The target is a DUF2695 domain-containing protein from bacteria: MAKNNDKAHQRALKNAWKQQQQEAFEADLPMTRPLFQLLFDYLDREVDKKGCDHSLTLTKRLLAERGVENAEAVIAWLNDNGGYCDCEVLFNVEEKFE

The starting binder is a nanobody, numbered sequentially along its chain: QVQLQESGGGLVQAGGSLRLSCAASGRTDSIALMGWFRKAPGKEREFVAAIFWSSGSTYYADSVKGRFAFSRDNAKNTVYLQMNSLKPEDTAVYYCVAARKGMRFRRSRDNADYWGQGTQVTVSS

Computed backbone of the complex, before any changes:
């Protein structure tokens, strides 16, 4: 039975595409979501307190404090996702985790 | 709790400048982040800029970076948005916003705790 459900079909295709993009994003993460959440919360406090020096100074400090072994890969991933400084991590990168 | 009052909007020729002001009053000690959003007819509300209240660090939408400057006057509980090299595309109602500690408005979400009434900026060609 063919019915004219082009809009429902287009919505299903769009939803499947969105899920695939989300799964690819998750697979590419260089550290866990909880650790990213810890980073974003840390930056929210510390950028308000200390300011942003147009670099990843505070980010690198948190990664070191938490013993993140692949910190360089995390930094590269942040750069690829628009985070070249601590402010950009908050405004460009955090919302990708919504 | 917190009241925000914008001023400084108006009509200006393309290429011109305006300075918007936003005075904060009430329980301002709870504010961590202030910003500007704008709404043009037929378009969704758009993030413009943010400033961290304590440090004064700023962040700008790509569409205004290099043309707008966001600053704070600690003595007056007032923030300013200096808008230079204005374009017709900048025409909008500009809203001052504030968020409490722990709340983060984002470029694609307008979840600020407090909103001003808005001030009209019109840029003619």
């Amino acid at each position: 039975m063919a019915k004219n459900n082009d809009k429902a079909h287009q919505r299903a295709l769009k939803n499947a595409w969105k899920q695939q993009q989300q799964e690819a994003f998750e697979a590419d993460l260089p550290m866990t979501r909880p650790l990213f959440q810890l980073l974003f919360d840390y930056l929210d406090r510390e950028v308000d307190k200390k300011g942003c020096d147009h670099s990843l100074t505070l980010t690198k400090r948190l990664l070191a404090e938490r013993g993140v072994e692949n910190a360089e890969a995390v930094i590269a991933w942040l750069n690829d996702n628009g985070g070249y400084c601590d402010c950009e991590v908050l405004f460009n990168v955090e919302e990708k985790f919504e | 709790q917190v009241q925000l009052q914008e001023s400084g909007g108006g009509l200006v020729q393309a290429g011109g400048s305006l300075r918007l002001s936003c005075a904060a009053s009430g329980r301002t000690d709870s504010i961590a982040l202030m910003g500007w959003f704008r709404k043009a007819p037929g378009k969704e509300r758009e993030f413009v800029a943010a400033i961290f209240w304590s440090s004064g660090s700023t962040y700008y939408a790509d569409s205004v970076k290099g043309r707008f400057a966001f600053s704070r006057d600690n003595a007056k509980n007032t923030v300013y948005l200096q808008m230079n090299s204005l374009k017709p595309e900048d025409t909008a109602v500009y809203y001052c916003v504030a968020a409490r500690k722990g709340m983060r408005f984002r470029r694609s979400r307008d979840n600020a705790d407090y909103w001003g009434q808005g001030t009209q900026v019109t840029v003619s060609s």

Nothing here was measured: all structures and outcomes are computed predictions.

## Trial 1: positions 52 and 108

The binder's Phe52 (CDR2) rests against target Val47, Asp48, Leu90 and Phe91, while its Ser108 (CDR3) hydrogen-bonds to Glu95. What does p.Phe52Asn/p.Ser108Asn do?

Prediction: The pair is predicted to be very harmful, leaving no reliable pose. Small, polar Asn52 probably suits this largely hydrophobic patch poorly. The starting design stays.

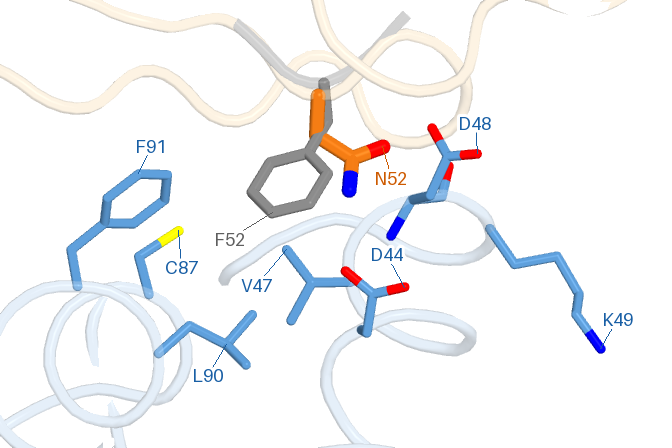
Swap p.Phe52Asn overlaid on the earlier pose near target Val47, Leu90 and Phe91, with the old side chain gray, the new orange and the target blue. Only one of the repeated predictions is pictured each time, with dashes for its possible hydrogen bonds; the text goes by what most predictions agree on, which may be fewer bonds.

## Trial 2: positions 53 and 57

In CDR2, Trp53's backbone hydrogen-bonds to target Asp48, and Ser57 bonds to the backbone of target Cys52. How does p.Trp53Asn/p.Ser57Arg fare?

Prediction: These swaps are expected to be very harmful and are dropped. The placement becomes uncertain; arginine may crowd the target's loop, or Trp53 may support CDR2's shape.

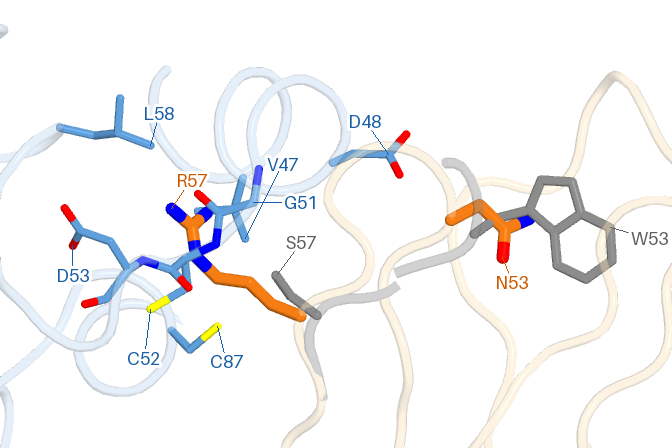
Swaps p.Trp53Asn/p.Ser57Arg overlaid on the earlier pose near target Asp48, Gly51 and Cys52.

## Trial 3: positions 54 and 108

Ser54 (CDR2) touches target Asp48 and bonds to it through its own backbone; Ser108 bonds to Glu95 through side chain and backbone. What follows from p.Ser54Arg/p.Ser108Gly?

Prediction: The change is predicted to be harmless but brings no gain, so it is not kept. Both backbone bonds survive, perhaps explaining the tolerance, and Arg54 also reaches target Lys49.

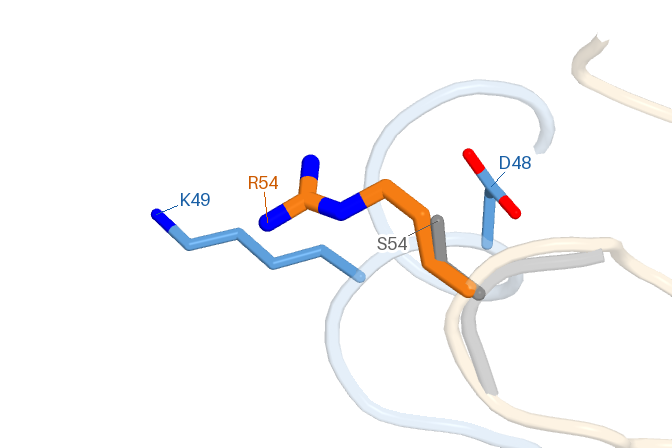
Swap p.Ser54Arg beside target Asp48 and Lys49.

## Trial 4: positions 57 and 109

Ser57 bonds to target Cys52's backbone, and Arg109 (CDR3) forms a salt bridge with target Glu98. What about p.Ser57Asn/p.Arg109Leu?

Prediction: A very harmful result is computed, with no dependable pose, and neither swap stays. Leucine cannot pair with glutamate's charge, and asparagine may not fit where serine does.

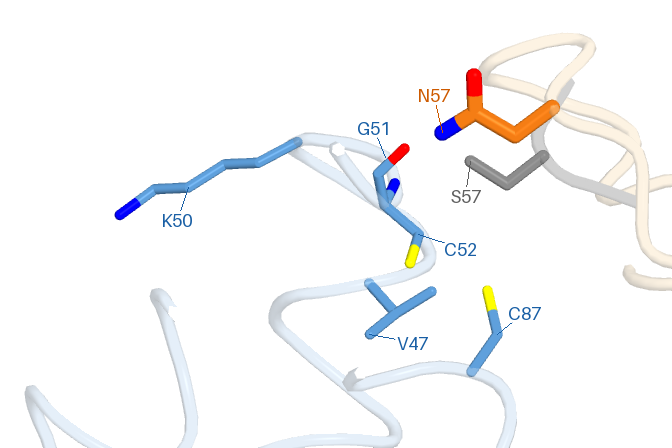
Swap p.Ser57Asn near target Gly51 and Cys52.

## Trial 5: positions 33 and 59

Leu33 (CDR1) and Tyr59 (CDR2) both contact target Phe91, and Tyr59 hydrogen-bonds to Asn92. What is the effect of p.Leu33Thr/p.Tyr59Phe?

Prediction: This pair is predicted to be harmless, about level with the start, which stays. Thr33 makes no lasting contact, while Phe59 lies against Glu88 and Phe91. The binder's Arg107 meets Phe91 as its Phe47 leaves. The ring at 59 may matter more than the hydroxyl.

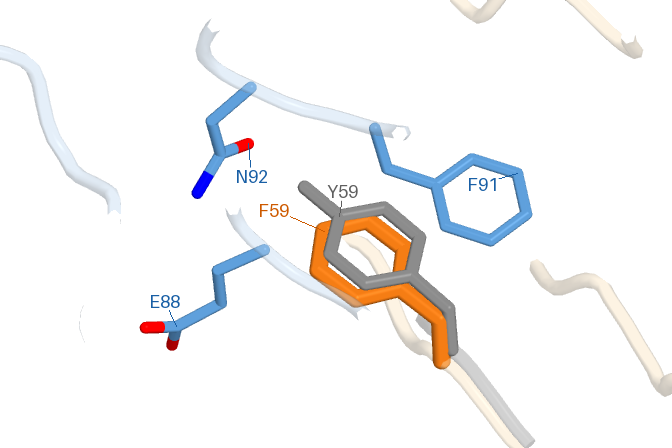
Swap p.Tyr59Phe beside target Glu88, Phe91 and Asn92.

## Trial 6: positions 59 and 104

Tyr59 meets target Phe91 and Asn92, while Arg104 (CDR3) forms salt bridges with Asp41, Asp44 and Glu94. How does p.Tyr59Trp/p.Arg104Ser turn out?

Prediction: It is expected to be very harmful and is discarded. No convincing pose emerges. Serine lacks the reach and charge for that acidic cluster, though tryptophan's bulk could also contribute.

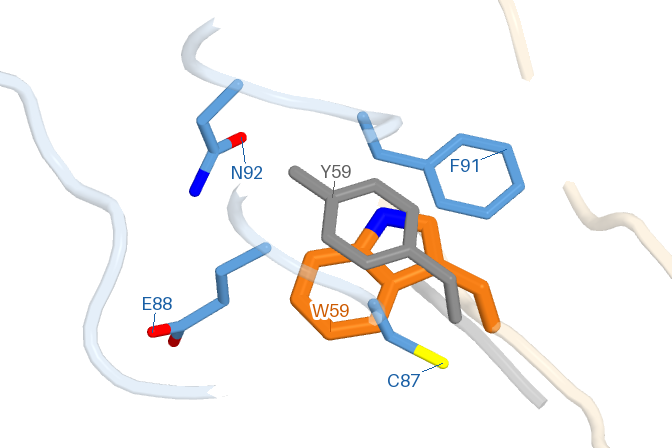
Swap p.Tyr59Trp near target Glu88, Phe91 and Asn92.

## Trial 7: positions 32 and 54

Ala32 (CDR1) only grazes target Asp48, which Ser54 touches and bonds to. What does p.Ala32Lys/p.Ser54Arg bring?

Prediction: The pair is predicted to be helpful, and this becomes the best design so far. Lys32 lies against Asp44 and Asp48, forming a salt bridge with Asp44; Arg54 keeps the backbone bond and adds contact with Lys49. The binder's Phe105 and Arg107 meet target Phe91 as its Phe47 withdraws. Added positive charge plausibly suits this acidic helix.

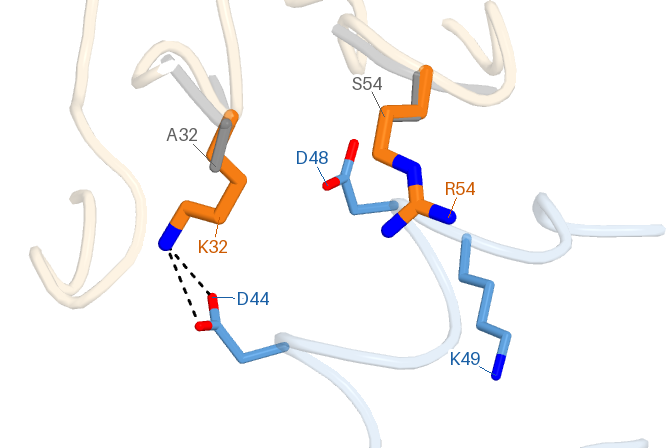
Swaps p.Ala32Lys/p.Ser54Arg beside target Asp44, Asp48 and Lys49.

## Trial 8: positions 32 and 54

Lys32 now pairs with target Asp44, and Arg54 touches Asp48 and Lys49. What happens with p.Lys32Ile/p.Arg54Ser?

Prediction: Together they are predicted to be very harmful, with no trustworthy pose, and are dropped. The start accommodates Ser54, so suspicion falls on branched, hydrophobic Ile32 beside the target's aspartates.

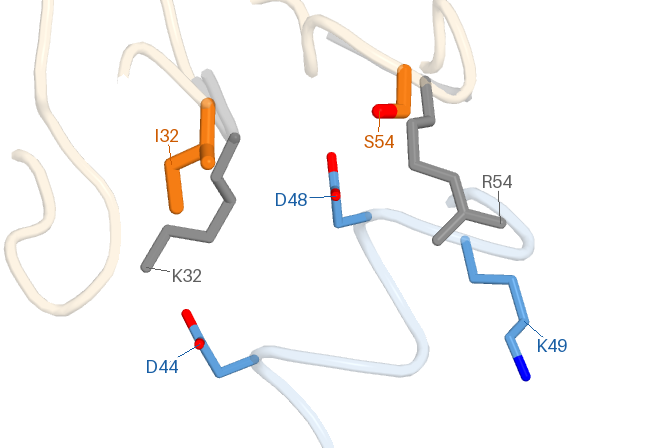
Swaps p.Lys32Ile/p.Arg54Ser near target Asp44, Asp48 and Lys49.

## Trial 9: positions 54 and 106

Arg54 lies against target Asp48 and Lys49; Arg106 (CDR3) touches Glu95 and forms salt bridges with Glu94 and Glu98. How does p.Arg54Phe/p.Arg106Gln compare?

Prediction: The computed effect is very harmful, so the best design so far stands. Phe54 preserves the old contacts, but Gln106 retains only a hydrogen bond to Glu98. Lost charge pairing is a likely cause.

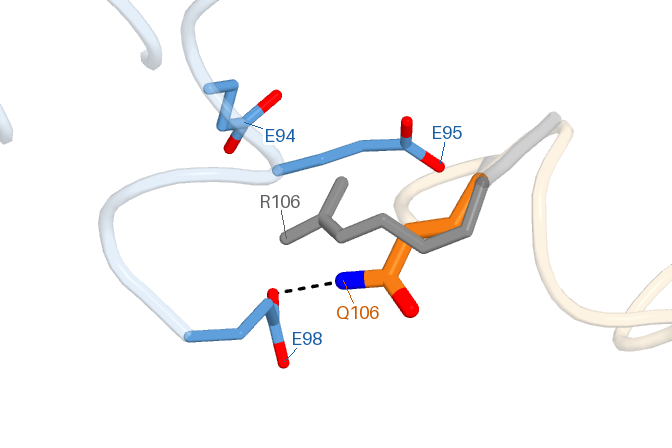
Swap p.Arg106Gln near target Glu94, Glu95 and Glu98.

## Trial 10: positions 32 and 59

Lys32 pairs with target Asp44; Tyr59 touches Glu88 and Phe91 and bonds to Asn92. What comes of p.Lys32Glu/p.Tyr59Asn?

Prediction: This variant is expected to be very harmful and is set aside. Its pose is unresolved. Glu32 would probably repel the target's aspartates, and Asn59 offers Phe91 no ring.

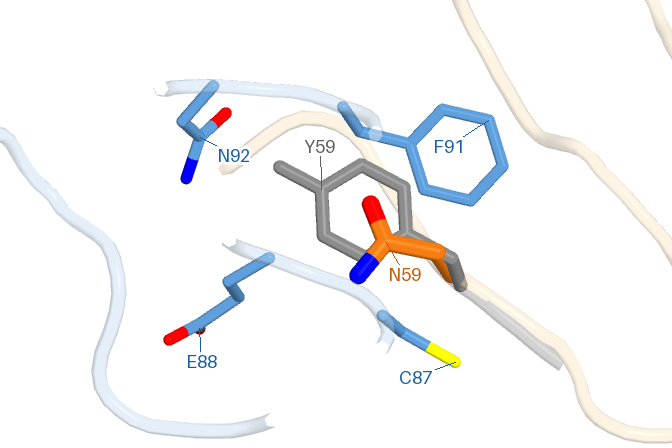
Swap p.Tyr59Asn near target Glu88, Phe91 and Asn92.

## Trial 11: positions 57 and 106

Ser57 touches target Gly51 and bonds to Cys52's backbone, while Arg106 pairs with Glu94 and Glu98. What does p.Ser57Tyr/p.Arg106Tyr do?

Prediction: The tyrosines are predicted to be very harmful and are not kept. Tyr57 spreads over target Gly51, Cys52, His54 and Cys87, and Tyr106 touches Glu94 and Glu95. Their packing apparently cannot replace the lost hydrogen bond and salt bridges.

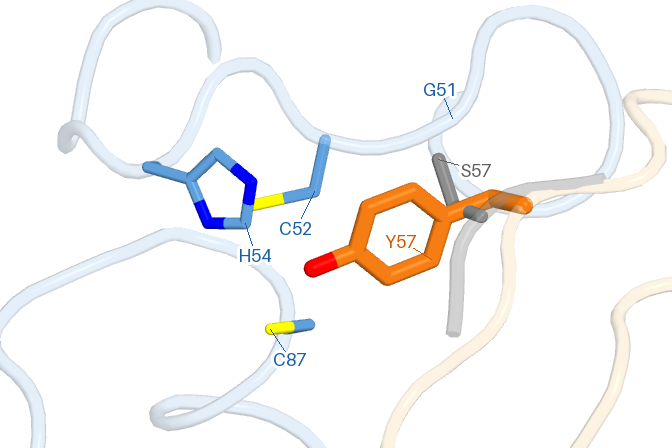
Swap p.Ser57Tyr beside target Gly51, Cys52, His54 and Cys87.

## Trial 12: positions 104 and 106

Arg104 pairs with target Asp41, Asp44 and Glu94, and Arg106 with Glu94 and Glu98. How does p.Arg104Asn/p.Arg106Lys fare?

Prediction: A very harmful effect is predicted, and both arginines stay. Asn104 merely brushes Asp44, Lys106 pairs only with Glu98, and the binder's Leu33 and Arg107 leave Phe91. Arginine's broad charged tip may be what lets it span neighbouring acids.

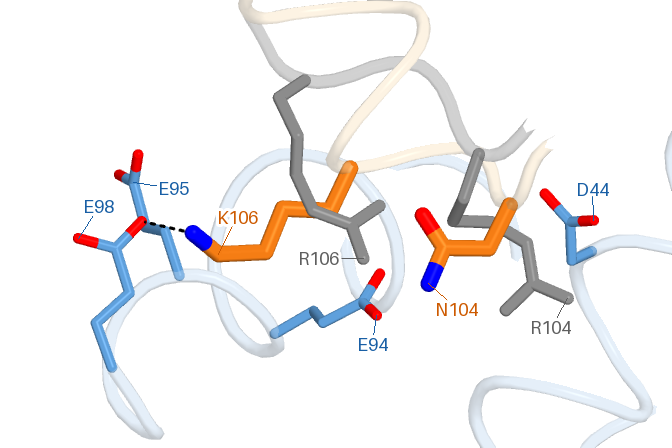
Swaps p.Arg104Asn/p.Arg106Lys near target Asp44, Glu94 and Glu98, with the old binder overlaid on the new pose.

## Trial 13: positions 52 and 59

Phe52 contacts target Val47, Asp48 and Phe91; Tyr59 meets Glu88, Phe91 and Asn92. What follows from p.Phe52Ser/p.Tyr59His?

Prediction: The swaps are expected to be very harmful and are dropped. No clear pose remains, plausibly because smaller, more polar residues cover the surface around Phe91 poorly.

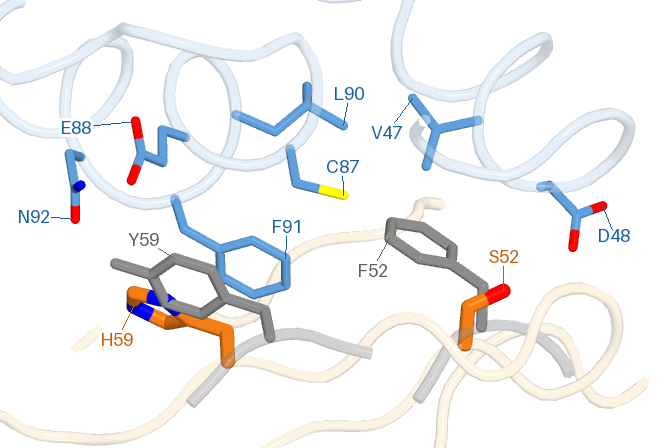
Swaps p.Phe52Ser/p.Tyr59His near target Val47, Glu88 and Phe91.

## Trial 14: positions 55 and 106

Ser55 (CDR2) hydrogen-bonds to the backbone of target Val47 and Asp48, and Arg106 pairs with Glu94 and Glu98. What about p.Ser55Asp/p.Arg106Thr?

Prediction: This combination is computed to be very harmful, with no credible pose, and is discarded. Aspartate cannot donate serine's side-chain hydrogen bonds, and both swaps make the binder more negative against an acidic face.

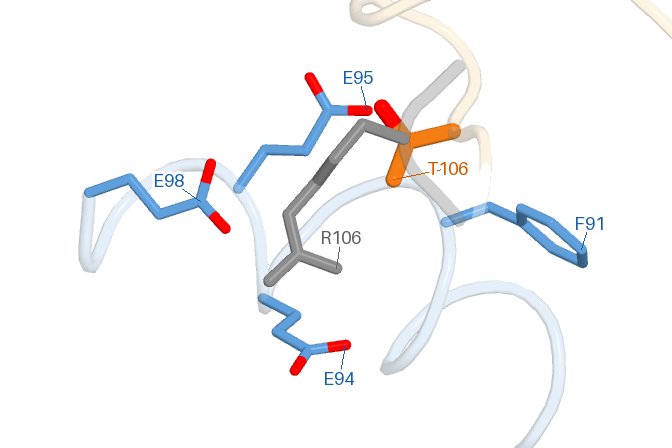
Swap p.Arg106Thr overlaid on the earlier pose near target Glu94, Glu95 and Glu98.

## Trial 15: positions 107 and 110

In CDR3, Arg107 touches target Phe91 and hydrogen-bonds to Asn92 and Glu95, while Asp110 has no consistent target contact. How does p.Arg107Pro/p.Asp110Gly turn out?

Prediction: It is predicted to be helpful and becomes the best design so far. Pro107 keeps only the Phe91 contact, and Gly110 makes none. The binder's Phe52 gains Cys87 and its Tyr59 bonds to Glu88, while Arg54 loses its backbone bond. The contacts do not readily explain the gain; a more suitable loop shape is one possibility.

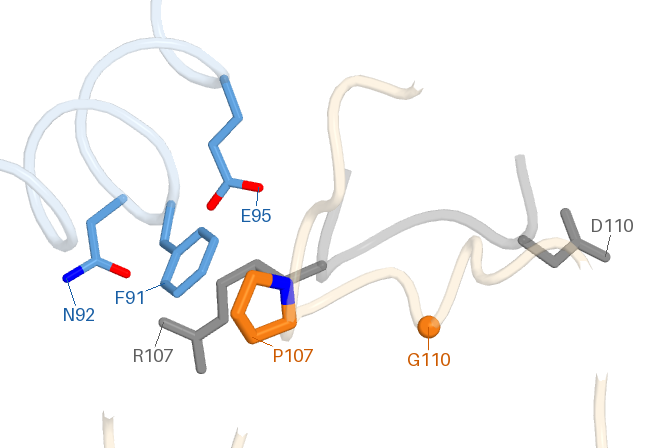
Swaps p.Arg107Pro/p.Asp110Gly near target Phe91, Asn92 and Glu95.

## Trial 16: positions 54 and 105

Arg54 touches target Asp48 and Lys49, and Phe105 (CDR3) rests on Phe91. What is the effect of p.Arg54Tyr/p.Phe105Ile?

Prediction: The pair is expected to be very harmful and is not kept. Tyr54 holds those contacts and regains the backbone bond to Asp48, but Ile105 scarcely reaches Phe91, and the binder's Phe52 and Tyr59 lose contacts. Losing the ring at 105 or the charge at 54 could be responsible.

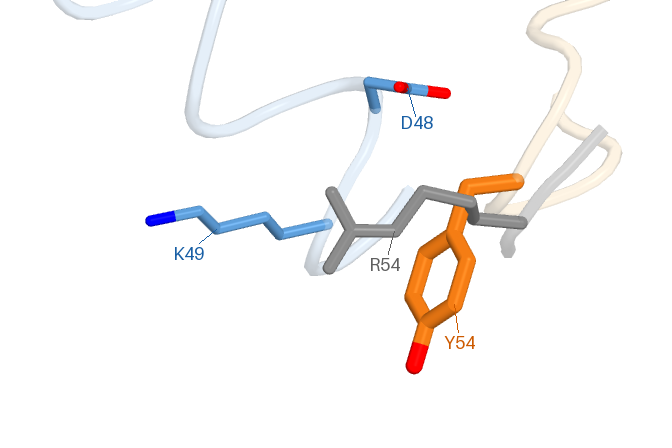
Swap p.Arg54Tyr beside target Asp48 and Lys49.

## Trial 17: positions 52 and 108

Phe52 contacts target Val47, Asp48, Cys87 and Phe91, and Ser108 bonds to Glu95. What does p.Phe52Trp/p.Ser108Asn bring?

Prediction: These swaps are predicted to be helpful, giving a new best design so far. Trp52 also reaches Leu90, while Asn108 bonds to Asn92, Glu95 and Phe91's backbone. Fuller packing and added hydrogen bonds may both contribute. Asn108's presence here points to Asn52 as the likelier problem in trial 1.

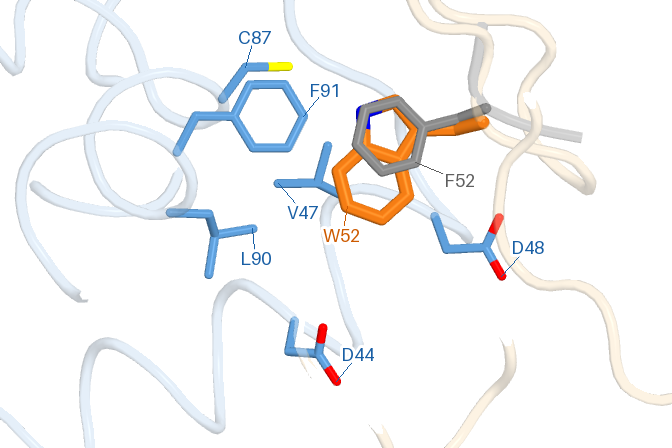
Swap p.Phe52Trp beside target Val47, Cys87, Leu90 and Phe91.

## Trial 18: positions 32 and 106

Lys32 pairs with target Asp44, and Arg106 with Glu94 and Glu98. How does p.Lys32Arg/p.Arg106Ile compare?

Prediction: The outcome is predicted to be very harmful, so neither swap stays. Arg32 preserves the salt bridge, but Ile106 only touches Glu95, and the binder's Asn108 and Arg109 lose hydrogen bonds. Removing the charge at 106 seems the likelier cause.

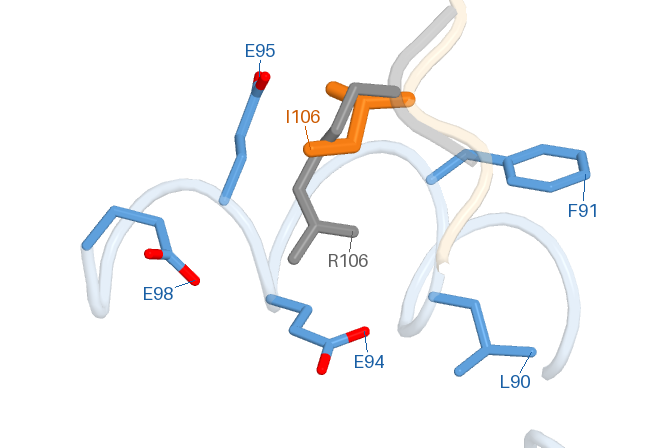
Swap p.Arg106Ile near target Glu94, Glu95 and Glu98.

## What the target wants

The overall best design carries p.Ala32Lys/p.Phe52Trp/p.Ser54Arg/p.Arg107Pro/p.Ser108Asn/p.Asp110Gly. It is predicted to be far better than the start, with a confidently modelled interface.

Its sequence is: QVQLQESGGGLVQAGGSLRLSCAASGRTDSIKLMGWFRKAPGKEREFVAAIWWRSGSTYYADSVKGRFAFSRDNAKNTVYLQMNSLKPEDTAVYYCVAARKGMRFRPNRGNADYWGQGTQVTVSS

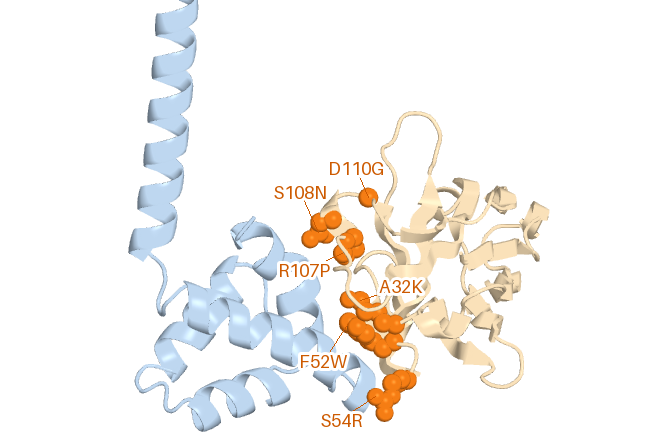
The final complex, with the target pale blue, the binder pale orange and the changed side chains as orange spheres.

Swaps came in pairs, so individual preferences remain inferences. The predictions favor hydrophobic cover for target Phe91: a large aromatic at binder position 52, tyrosine or phenylalanine at 59, and Phe105, with Pro107 alongside.

Around that patch, they favor positive side chains facing the target's acids: Lys32 at Asp44, Arg104 at Asp41, Asp44 and Glu94, Arg106 at Glu94 and Glu98, and Arg109 at Glu95 and Glu98. The binder's Ser55 and Ser57 suit close hydrogen bonding to the target's backbone, and its Asn108 suits the polar groups around Asn92 and Glu95.

The predictions argue against replacing Arg104 or Arg106, placing small polar residues at 52 or 59, enlarging Ser57, or putting acidic side chains at 32 or 55.